# An antibody Fv against ribose 5-phosphate isomerase B

The target is ribose 5-phosphate isomerase B: MASKIIAIACDHGGFGLKSTLVEELKKQGFDILDLGCNTTDSVDYPDYAYKLAQAIKDGQAERGIVVCGSGIGISIAVNRFPEVRCALIHDALGARMCREHNDANVIAFGDRMIGVATALDAMNVFLNTEFEGGRHARRVEKLSNPPV

The starting Fv, numbered sequentially along each chain, is: VH: EVQLQESGPSLVKPSQTLSLTCSVTGDSITLRHWSWIRKFPGNKLEYMGYIRKKGDTVYHPSLKSRISITRDTSKNQHYLQLSSVTTEDTATYYCANSFKGYWGEGTLVTVSA VL: DIVLTQSPATLSVTPGDSVSLSCRASQSIGLFLHWYQQKSHESPRLLIKYADVRDSGIPSRFSGSGSGTDFTLSINSVETEDFGMYFCQQSSNDSRTFGGGTKLEIK

Folding the sequences together gives this model.
């Protein structure tokens, strides 16, 4: 089924939340591909987004989590890769919906926007919710094949 | 656990096609990307190309007129073909899985008349 | 195409020394730089991926740093099993180019 390897990345603004999520994933027995950053010094979020997106593209991980201050920029950056379907989510309902309907393989959090308990709840829902398929599969296929 | 084994001829004549097999055990080839890398005399490494889990291929630009990477999912094997070889293609050939860093043991192929 | 230049070509050290190996790219490759070790008569082993991420099971004495065009592999307190060849590799484009390698040998 889904791999036990989770890719995770952040910029400096998401470092605190990323660290908490990594601890929880380890407790749950996941292998973590921690792509950084691992500093509070200023870094450019696209660099870390692209690291994670390439890890998905290369098959290093099947699922990922990205964090920045708001979650917005890092979610935009990873979605530049067609192999990634990243949902910026704010609660467990968003996590469930992005999995059930959108087959999201990456979620984004904003460290300034989401409380830790809510992020942990949403992460657990993301990891344990299956894609529904059916009518949603046609729409997901269109996401993977945009007009050029 | 995951094991990769290269097999094929150790000697190939110039202008022939080099054909190698990578046999994979412990993982399904449809779930990963699989690549071929070669090491020349003098310790130079060249990434030749890979086949993605979808079945599509990506090749090194300098090889793309001569290289073919294919697979047989029923045998859990993937294959390298390199046409029109010269003595400059003499190398140790490795198959690899980029995800976990799994590499085969490598097989030396000598191209000589 | 993207050229990776490794220096020095050979580095002779005594076990216990700390060393740094350099990899320089001909154009920016962001963080898409990986390090491999290859000992005599063995297959290459992935050490560091994406500039600074140790692969699973790699000892903490190995670390990577850098971005853009300049990258460093550091080995803190070299052990006898560390002697061999070290290669960098980029994954920024389809060539996935390797550097020419650095030989780490006993002094």
């Amino acid at each position: 089924m889904a791999s036990k390897i989770i890719a995770i990345a952040c910029d400096h603004g998401g470092f605190g939340l990323k660290s908490t999520l990594v601890e929880e994933l380890k407790k749950q027995g996941f292998d973590i591909l921690d792509l950084g950053c691992n500093t509070t010094d200023s870094v450019d979020y696209p660099d870390y987004a692209y690291k994670l997106a390439q890890a998905i593209k290369d098959g290093q991980a099947e699922r990922g989590i990205v964090v920045c201050g708001s979650g917005i920029g890092i979610s935009i950056a990873v979605n530049r890769f067609p192999e990634v379907r990243c949902a910026l989510i704010h609660d467990a309902l968003g996590a469930r919906m992005c999995r059930e309907h959108n087959d999201a393989n990456v979620i984004a959090f904003g460290d300034r926007m989401i409380g830790v308990a809510t992020a942990l709840d949403a992460m657990n829902v993301f990891l344990n919710t299956e894609f529904e398929g059916g009518r949603h599969a046609r729409r997901v296929e269109k996401l993977s094949n945009p007009p050029v | 656990e995951v094991q990769l084994q290269e097999s094929g001829p150790s000697l190939v004549k110039p202008s022939q096609t080099l054909s190698l097999t990578c046999s994979v055990t412990g993982d399904s080839i449809t779930l990963r990307h699989w690549s071929w890398i070669r090491k020349f005399p003098g310790n130079k490494l060249e990434y030749m190309g890979y086949i993605r889990k979808k079945g599509d291929t990506v090749y090194h630009p300098s090889l793309k007129s001569r290289i073919s990477i294919t697979r047989d999912t029923s045998k859990n094997q993937h294959y390298l073909q390199l046409s029109s070889v010269t003595t400059e293609d003499t190398a140790t050939y490795y198959c690899a899985n980029s995800f976990k860093g799994y590499w085969g043991e490598g097989t030396l192929v000598t191209v000589s008349a | 195409d993207i050229v990776l230049t490794q220096s020095p070509a050979t580095l002779s050290v005594t076990p216990g020394d700390s060393v740094s190996l350099s990899c320089r790219a001909s154009q920016s490759i962001g963080l898409f730089l990986h390090w491999y070790q290859q000992k005599s008569h063995e297959s290459p082993r992935l050490l560091i991926k994406y500039a600074d991420v140790r692969d699973s099971g790699i000892p903490s004495r190995f670390s990577g740093s850098g971005s853009g065009t300049d990258f460093t592999l550091s080995i803190n307190s070299v052990e006898t099993e560390d002697f061999g060849m070290y290669f960098c590799q980029q994954s920024s484009n389809d060539s996935r180019t390797f550097g020419g390698g650095t030989k780490l040998e006993i002094k």

All structures and effects described here come from computational prediction, and none has been measured.

## The VL loops facing target Gln54 and Asp58

For VL Arg96→Tyr, in CDR-L3, predicted binding to the target is lower. The arginine forms a salt bridge with target Asp58, and the variant cannot be placed reliably on the target. A neutral tyrosine cannot reproduce that charge pairing, which probably matters in the starting design. The baseline, meaning the best design so far, keeps arginine.

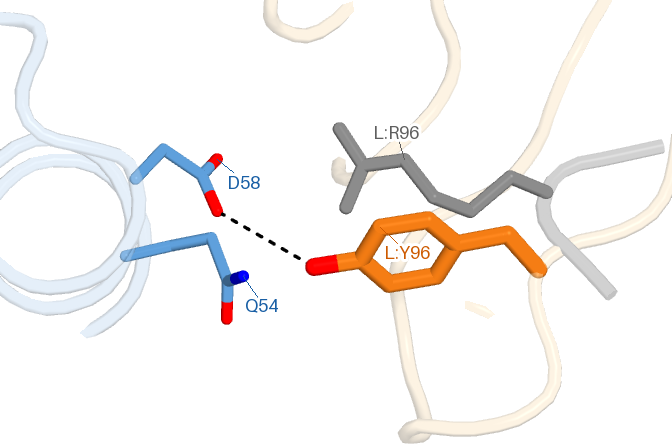
VL Arg96→Tyr beside target Gln54 and Asp58, with the old side chain in gray, the new one in orange and target residues in blue. The close-ups each come from a single predicted structure, whose polar contacts are dashed; the discussion ignores those that don't recur across predictions.

Combining VL Phe32→Tyr, Tyr50→Ser and Ser91→Arg greatly reduces predicted binding. In the baseline, Phe32 of CDR-L1 rests against target Tyr50 and Gln54. The binder's own Tyr50, in CDR-L2, covers target Lys51, Gln54 and Ala55 and hydrogen-bonds to Asp58, while Ser91 of CDR-L3 hydrogen-bonds to Gln54. All three edits thus disturb the surroundings of target Gln54. No dependable pose emerges, and their effects cannot be separated.

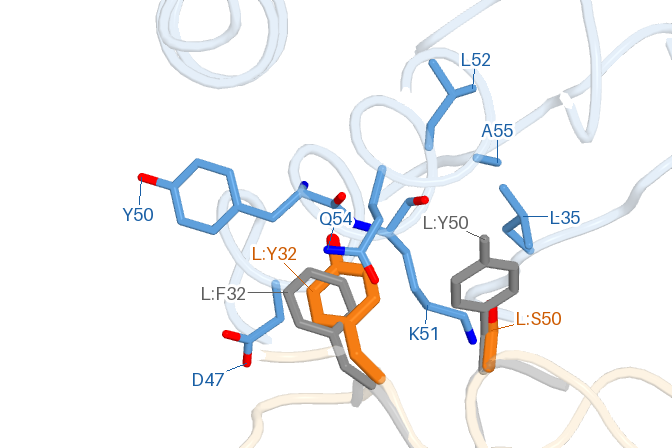
VL Phe32→Tyr and Tyr50→Ser, laid onto the earlier design's pose, near target Tyr50, Lys51, Gln54 and Ala55.

## CDR-H3, CDR-L2 and their neighbours

Predicted affinity after VH Lys100→Leu stands above that of the baseline. Neither side chain makes a lasting target contact from this CDR-H3 position, so the effect appears indirect, perhaps through the way the loop settles. VH Ser98 gains a hydrogen bond to the backbone of target Asp58. VL Tyr50 exchanges its bond to Asp58 for bonds to target Gln60 and the Ala55 backbone, while VL Lys49 loses its bond to Gln60. This variant becomes the baseline.

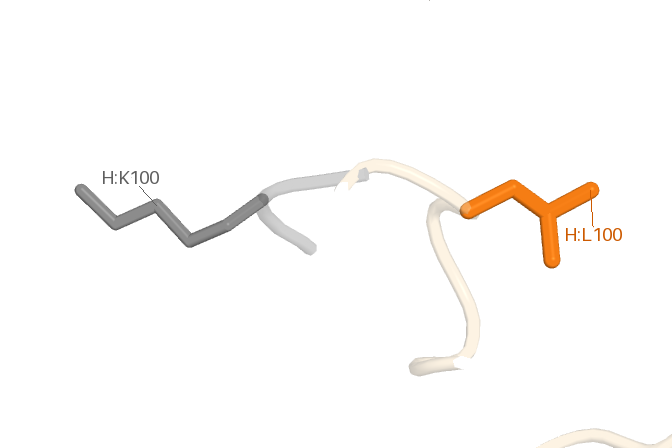
VH Lys100→Leu, with the old binder laid onto the new pose and no target residue near enough to draw.

For VL Tyr50→Arg, computed binding is much lower. The tyrosine now lies among target Leu35, Lys51, Gln54 and Gln60, besides making its hydrogen bonds, whereas the arginine variant finds no convincing pose. Arginine is long and can donate hydrogen bonds, but it probably cannot replace a rigid aromatic face at this partly nonpolar site.

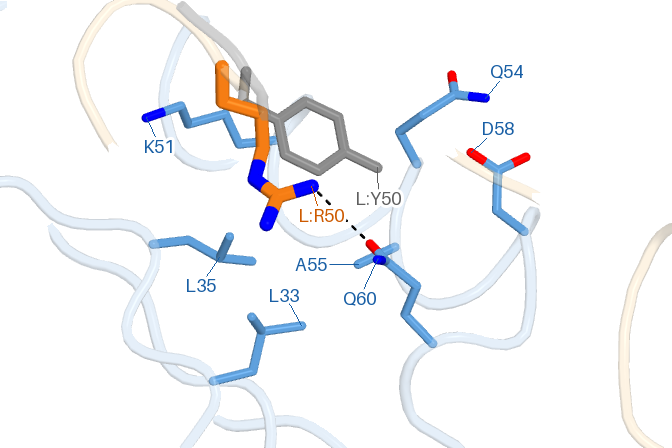
VL Tyr50→Arg among target Leu35, Lys51, Gln54, Ala55, Asp58 and Gln60.

The variant carrying VL Leu31→Ile, Lys49→Arg and Val53→Thr sharply reduces expected binding. Leu31 of CDR-L1 lies against target Asp47 and Lys51, framework Lys49 grazes target Leu33 and Gln60, and Val53 of CDR-L2 meets target Leu35. The edits look conservative, yet the variant's placement is uncertain. Altered branching, a bulkier cation or a hydroxyl facing a leucine could each contribute.

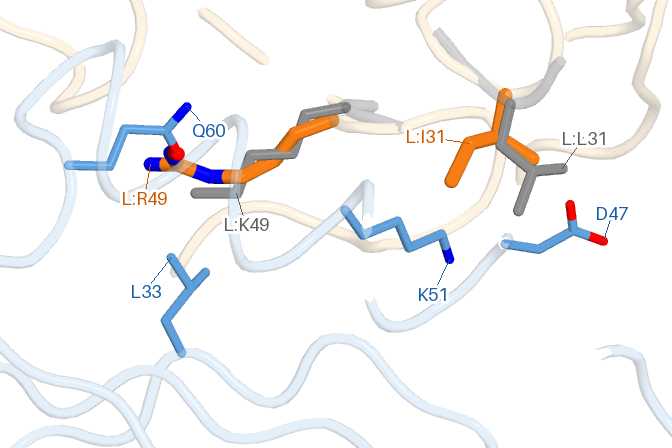
VL Leu31→Ile and Lys49→Arg near target Leu33, Asp47, Lys51 and Gln60.

Modelled affinity after VH Arg52→Ser is about level with the baseline. Serine gives up the salt bridge from CDR-H2 to target Glu83 and makes no steady contact of its own. The neighbouring bridge from VH Lys53 to target Glu62 also disappears. These peripheral charge pairs seem to contribute little, as is common where water competes for them. The edit is not retained.

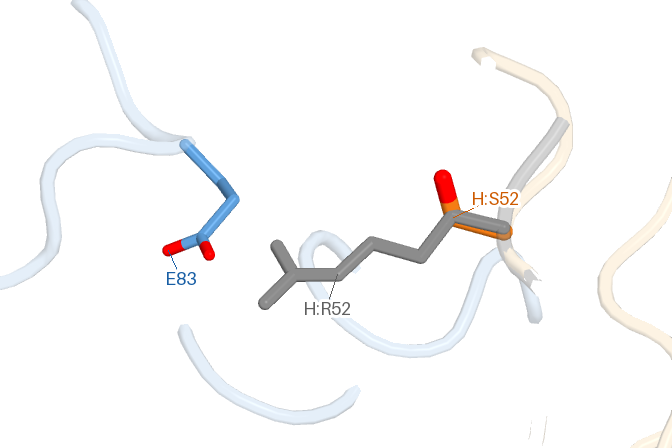
VH Arg52→Ser with target Glu83.

For VL Tyr50→Glu, predicted binding is far lower. The ring's packing and its hydrogen bonds to target Ala55 and Gln60 give way to a complex that cannot be modelled with confidence. A carboxylate near target Asp58 may be unwelcome, but since the opposite charge also fares badly, loss of the ring is the simpler explanation.

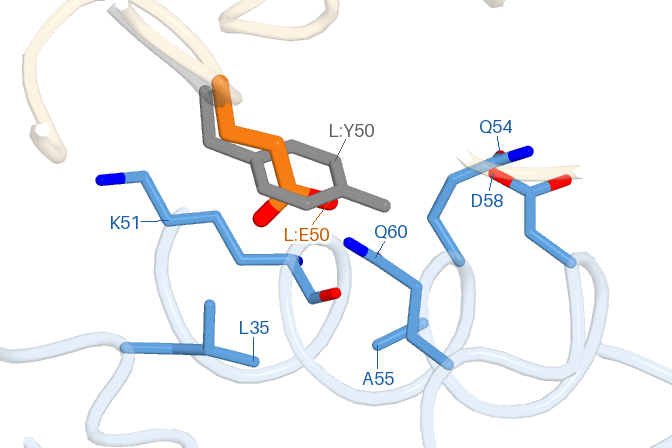
VL Tyr50→Glu among target Leu35, Lys51, Gln54, Ala55, Asp58 and Gln60.

## CDR-L1 and the CDR3 loops along the target helix

The VL Gly30→Tyr variant improves predicted binding. Glycine offers the target no steady contact, whereas tyrosine reaches from CDR-L1 to lie against target Asp47 and Tyr50 and hydrogen-bond to Asp47. This added surface apparently outweighs losses elsewhere: VH His33 leaves target Asp58, VH Arg52 leaves Glu83, and VL Tyr50 stops packing against Gln60. The edit joins the baseline.

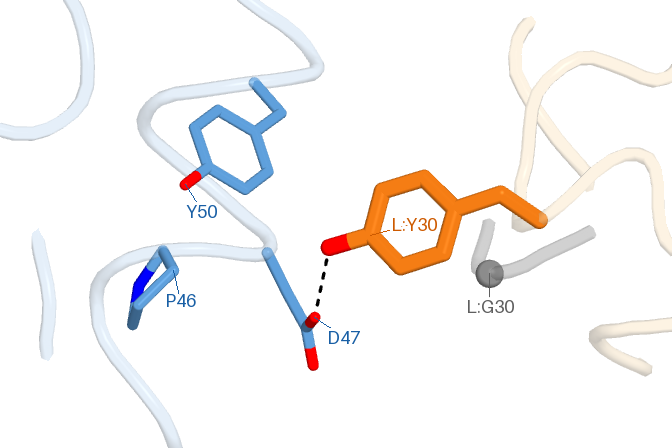
VL Gly30→Tyr beside target Pro46, Asp47 and Tyr50.

Computed affinity after VH Ser98→Arg stands far below the baseline. By this stage the CDR-H3 serine has no persistent target contact, while arginine presses against target Asp58 and forms a salt bridge with it. These contacts do not explain the decline. Crowding near an aspartate already paired with VL Arg96 is one possibility.

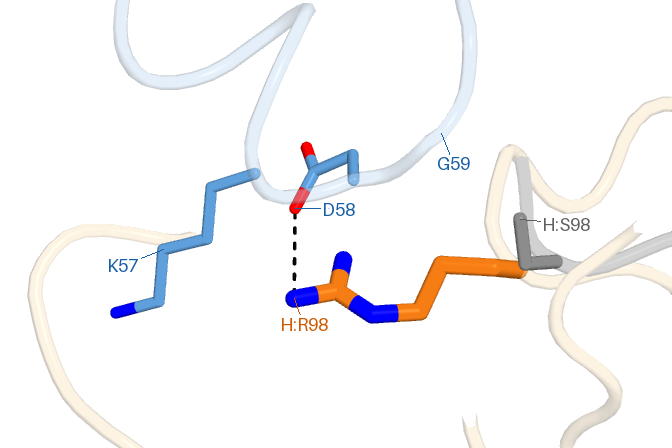
VH Ser98→Arg near target Lys57, Asp58 and Gly59.

For VL Ser91→Asn, expected binding is higher. The backbone hydrogen bond to target Gln54 survives, and the longer amide side chain adds a bond to target Asp58, plausibly because it offers a neutral donor with suitable reach. In VH, Leu31 also gains a backbone bond to target Ser3, and Arg32 meets target Ile5 and forms a salt bridge with Asp31. Asn91 is carried forward.

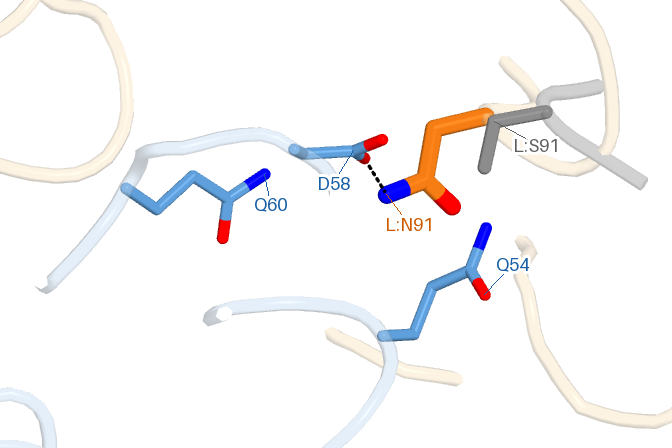
VL Ser91→Asn with target Gln54, Asp58 and Gln60.

Together, VH Phe99→Leu, VL Tyr30→His and VL Arg96→Tyr improve modelled binding. The pose shifts, and where Phe99 of CDR-H3 lay against target Gln60, leucine packs against Asp58 and hydrogen-bonds to Gln60 through its backbone. His30 keeps none of the tyrosine's steady contacts, and Tyr96 only brushes Asp58 in place of the salt bridge.

Elsewhere, VH Leu100 now reaches target Gln60, VL Lys49 regains its bond to that residue, and VL Tyr50 packs against Ala55. The recent contacts of VH Leu31 and Arg32 vanish. All three edits enter the baseline, although this comparison cannot apportion the gain. Tyr96 was unfavourable alone in the starting design, so its cost is either offset or dependent on context.

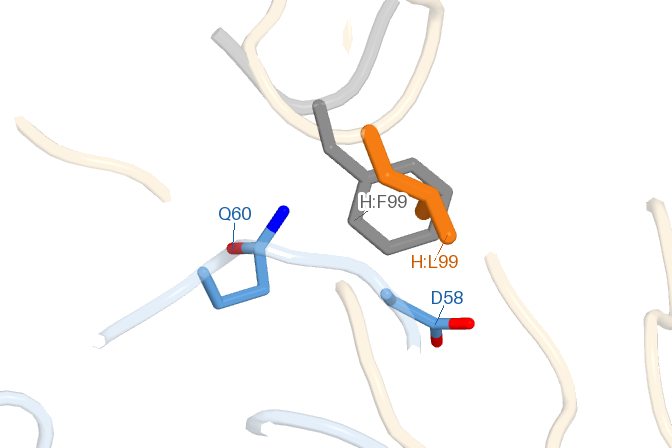
VH Phe99→Leu near target Asp58 and Gln60, with the old binder laid onto the new pose.

Predicted affinity after the reversion VH Leu99→Phe stands below the baseline. Phenylalanine keeps both the contact with target Asp58 and the backbone bond to Gln60, and it also packs against Gln60, so lost contacts are not the explanation. The smaller, more flexible leucine may simply fit better. This variant isolates a preference for Leu99 in the present background.

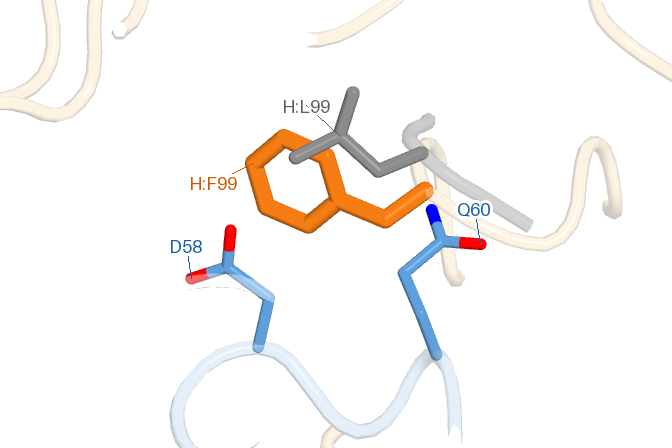
VH Leu99→Phe beside target Asp58 and Gln60.

## The VL surface over target Leu35 and Gln54

For VL Leu31→Val, Phe32→Leu and Tyr50→Leu together, computed binding is much lower. In the baseline, Leu31 meets target Asp47 and Lys51, and Phe32 meets target Tyr50 and Gln54. VL Tyr50 spans target Leu35, Gln54, Ala55 and Gln60 and again hydrogen-bonds to Asp58. The replacements are all hydrophobic but smaller, and no trustworthy pose results, suggesting that hydrophobicity alone does not suffice across this surface.

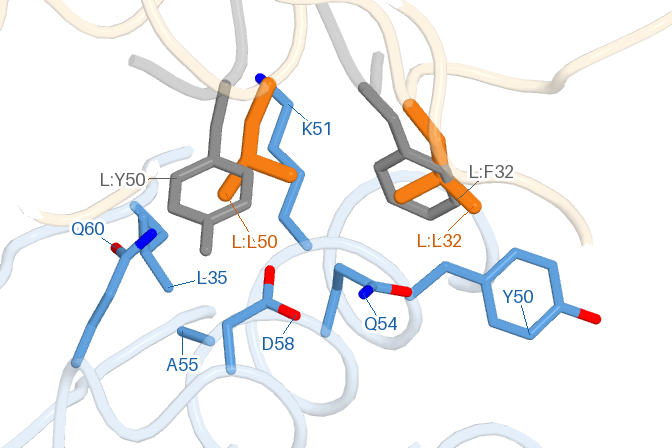
VL Tyr50→Leu and Phe32→Leu near target Leu35, Tyr50, Gln54, Ala55 and Asp58.

The variant with VH Leu99→Ile, VL Phe32→Met and VL Val53→Ile greatly reduces predicted binding. Met32 and Ile53 keep their predecessors' partners, target Tyr50 and Gln54 for the former and Leu35 for the latter. Ile99 rests against target Gln60 but loses the backbone bond and the Asp58 contact. VL Lys49 loses its bond to Gln60, and VL Tyr50 its bond to Asp58 and its packing against Ala55. New contacts from VH His33 to target Asp58 and Gly59 apparently fail to compensate, though no single edit can be blamed.

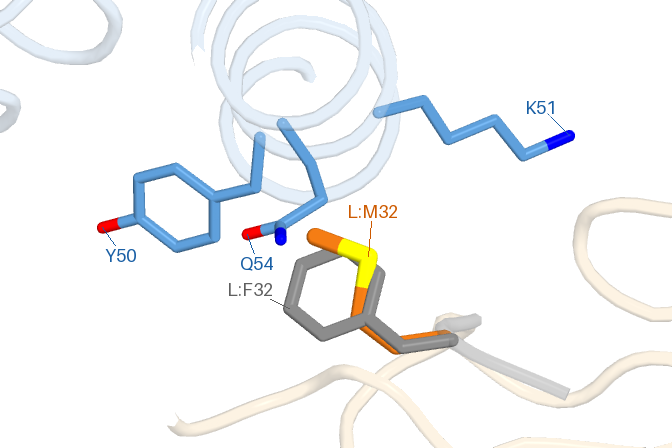
VL Phe32→Met beside target Tyr50, Lys51 and Gln54.

Expected affinity after VL Tyr50→Gly stands far below the baseline. With the side chain gone, this position makes only a backbone hydrogen bond to target Lys51, and the pose shifts. VH Leu99 trades its Asp58 contact and backbone bond for packing against target Gln60, and VL Lys49 lets go of Gln60. VH His33 gains a bond to the target Asp58 backbone and VH Lys53 a salt bridge to Glu62, but these seem poor substitutes for the ring.

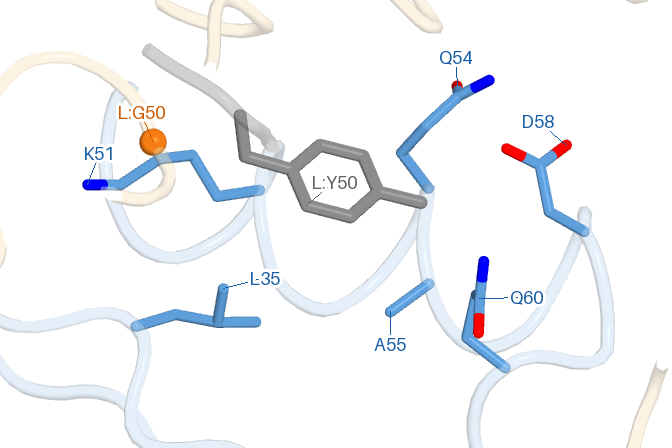
VL Tyr50→Gly among target Leu35, Lys51, Gln54, Ala55, Asp58 and Gln60.

For VL Tyr50→Ile, predicted binding is far lower, and the Fv has no well-defined placement. Isoleucine is nonpolar, but it has neither the flat face that spans target Leu35, Gln54, Ala55 and Gln60 nor the hydroxyl that reaches Asp58. The position probably needs tyrosine's shape, and perhaps its hydrogen bond too.

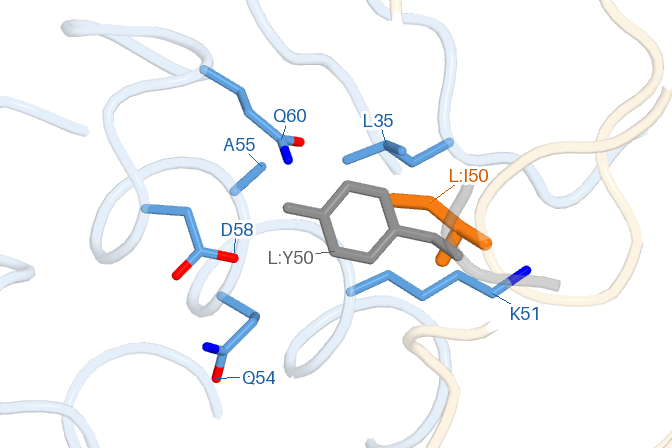
VL Tyr50→Ile among target Leu35, Lys51, Gln54, Ala55, Asp58 and Gln60.

## The interface as a whole

The best design carries VH Phe99→Leu and Lys100→Leu with VL Gly30→His, Ser91→Asn and Arg96→Tyr. Its interface is modelled with confidence, and its predicted binding is far above that of the starting Fv.

Its sequence is: VH: EVQLQESGPSLVKPSQTLSLTCSVTGDSITLRHWSWIRKFPGNKLEYMGYIRKKGDTVYHPSLKSRISITRDTSKNQHYLQLSSVTTEDTATYYCANSLLGYWGEGTLVTVSA VL: DIVLTQSPATLSVTPGDSVSLSCRASQSIHLFLHWYQQKSHESPRLLIKYADVRDSGIPSRFSGSGSGTDFTLSINSVETEDFGMYFCQQNSNDSYTFGGGTKLEIK

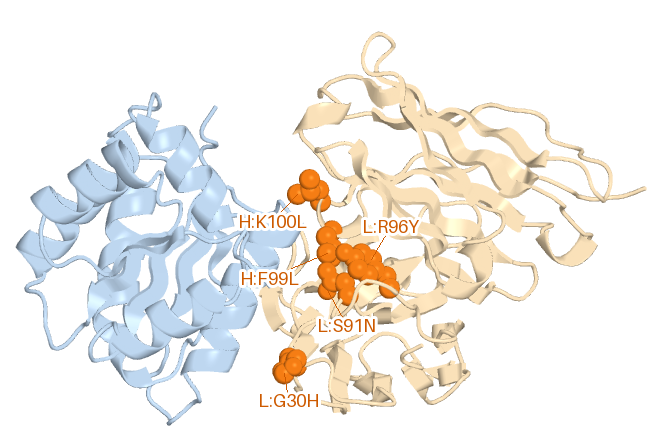
The final complex, with the target in pale blue, the binder in pale orange and side chains that differ from the start as orange spheres.

The predictions favour a binder that covers the target helix from Asp47 to Asp58, together with nearby Leu35 and Gln60. The clearest preference is for tyrosine at VL position 50, where charged, aliphatic and glycine replacements all cost heavily. Around it, the preferred design has Leu31, aromatic Phe32 and Val53 in VL for packing, with VL Asp52 pairing with target Lys51 and VL Lys49 bonding to Gln60. These neighbours were changed only in groups, or not at all, so their individual requirements are less certain.

Near target Asp58 and Gln60, the predictions favour a neutral hydrogen-bond donor, asparagine, at VL 91 and leucines at VH 99 and 100. Tyrosine at VL 30 helps when introduced alone, but the best design does without it. Extra charge pairs are an unreliable guide, since the bridge to target Glu83 appears dispensable and arginine at VH 98 is strongly disfavoured despite forming one. Above all, the predictions argue against removing the VL Tyr50 ring or reshaping several of its neighbours at once.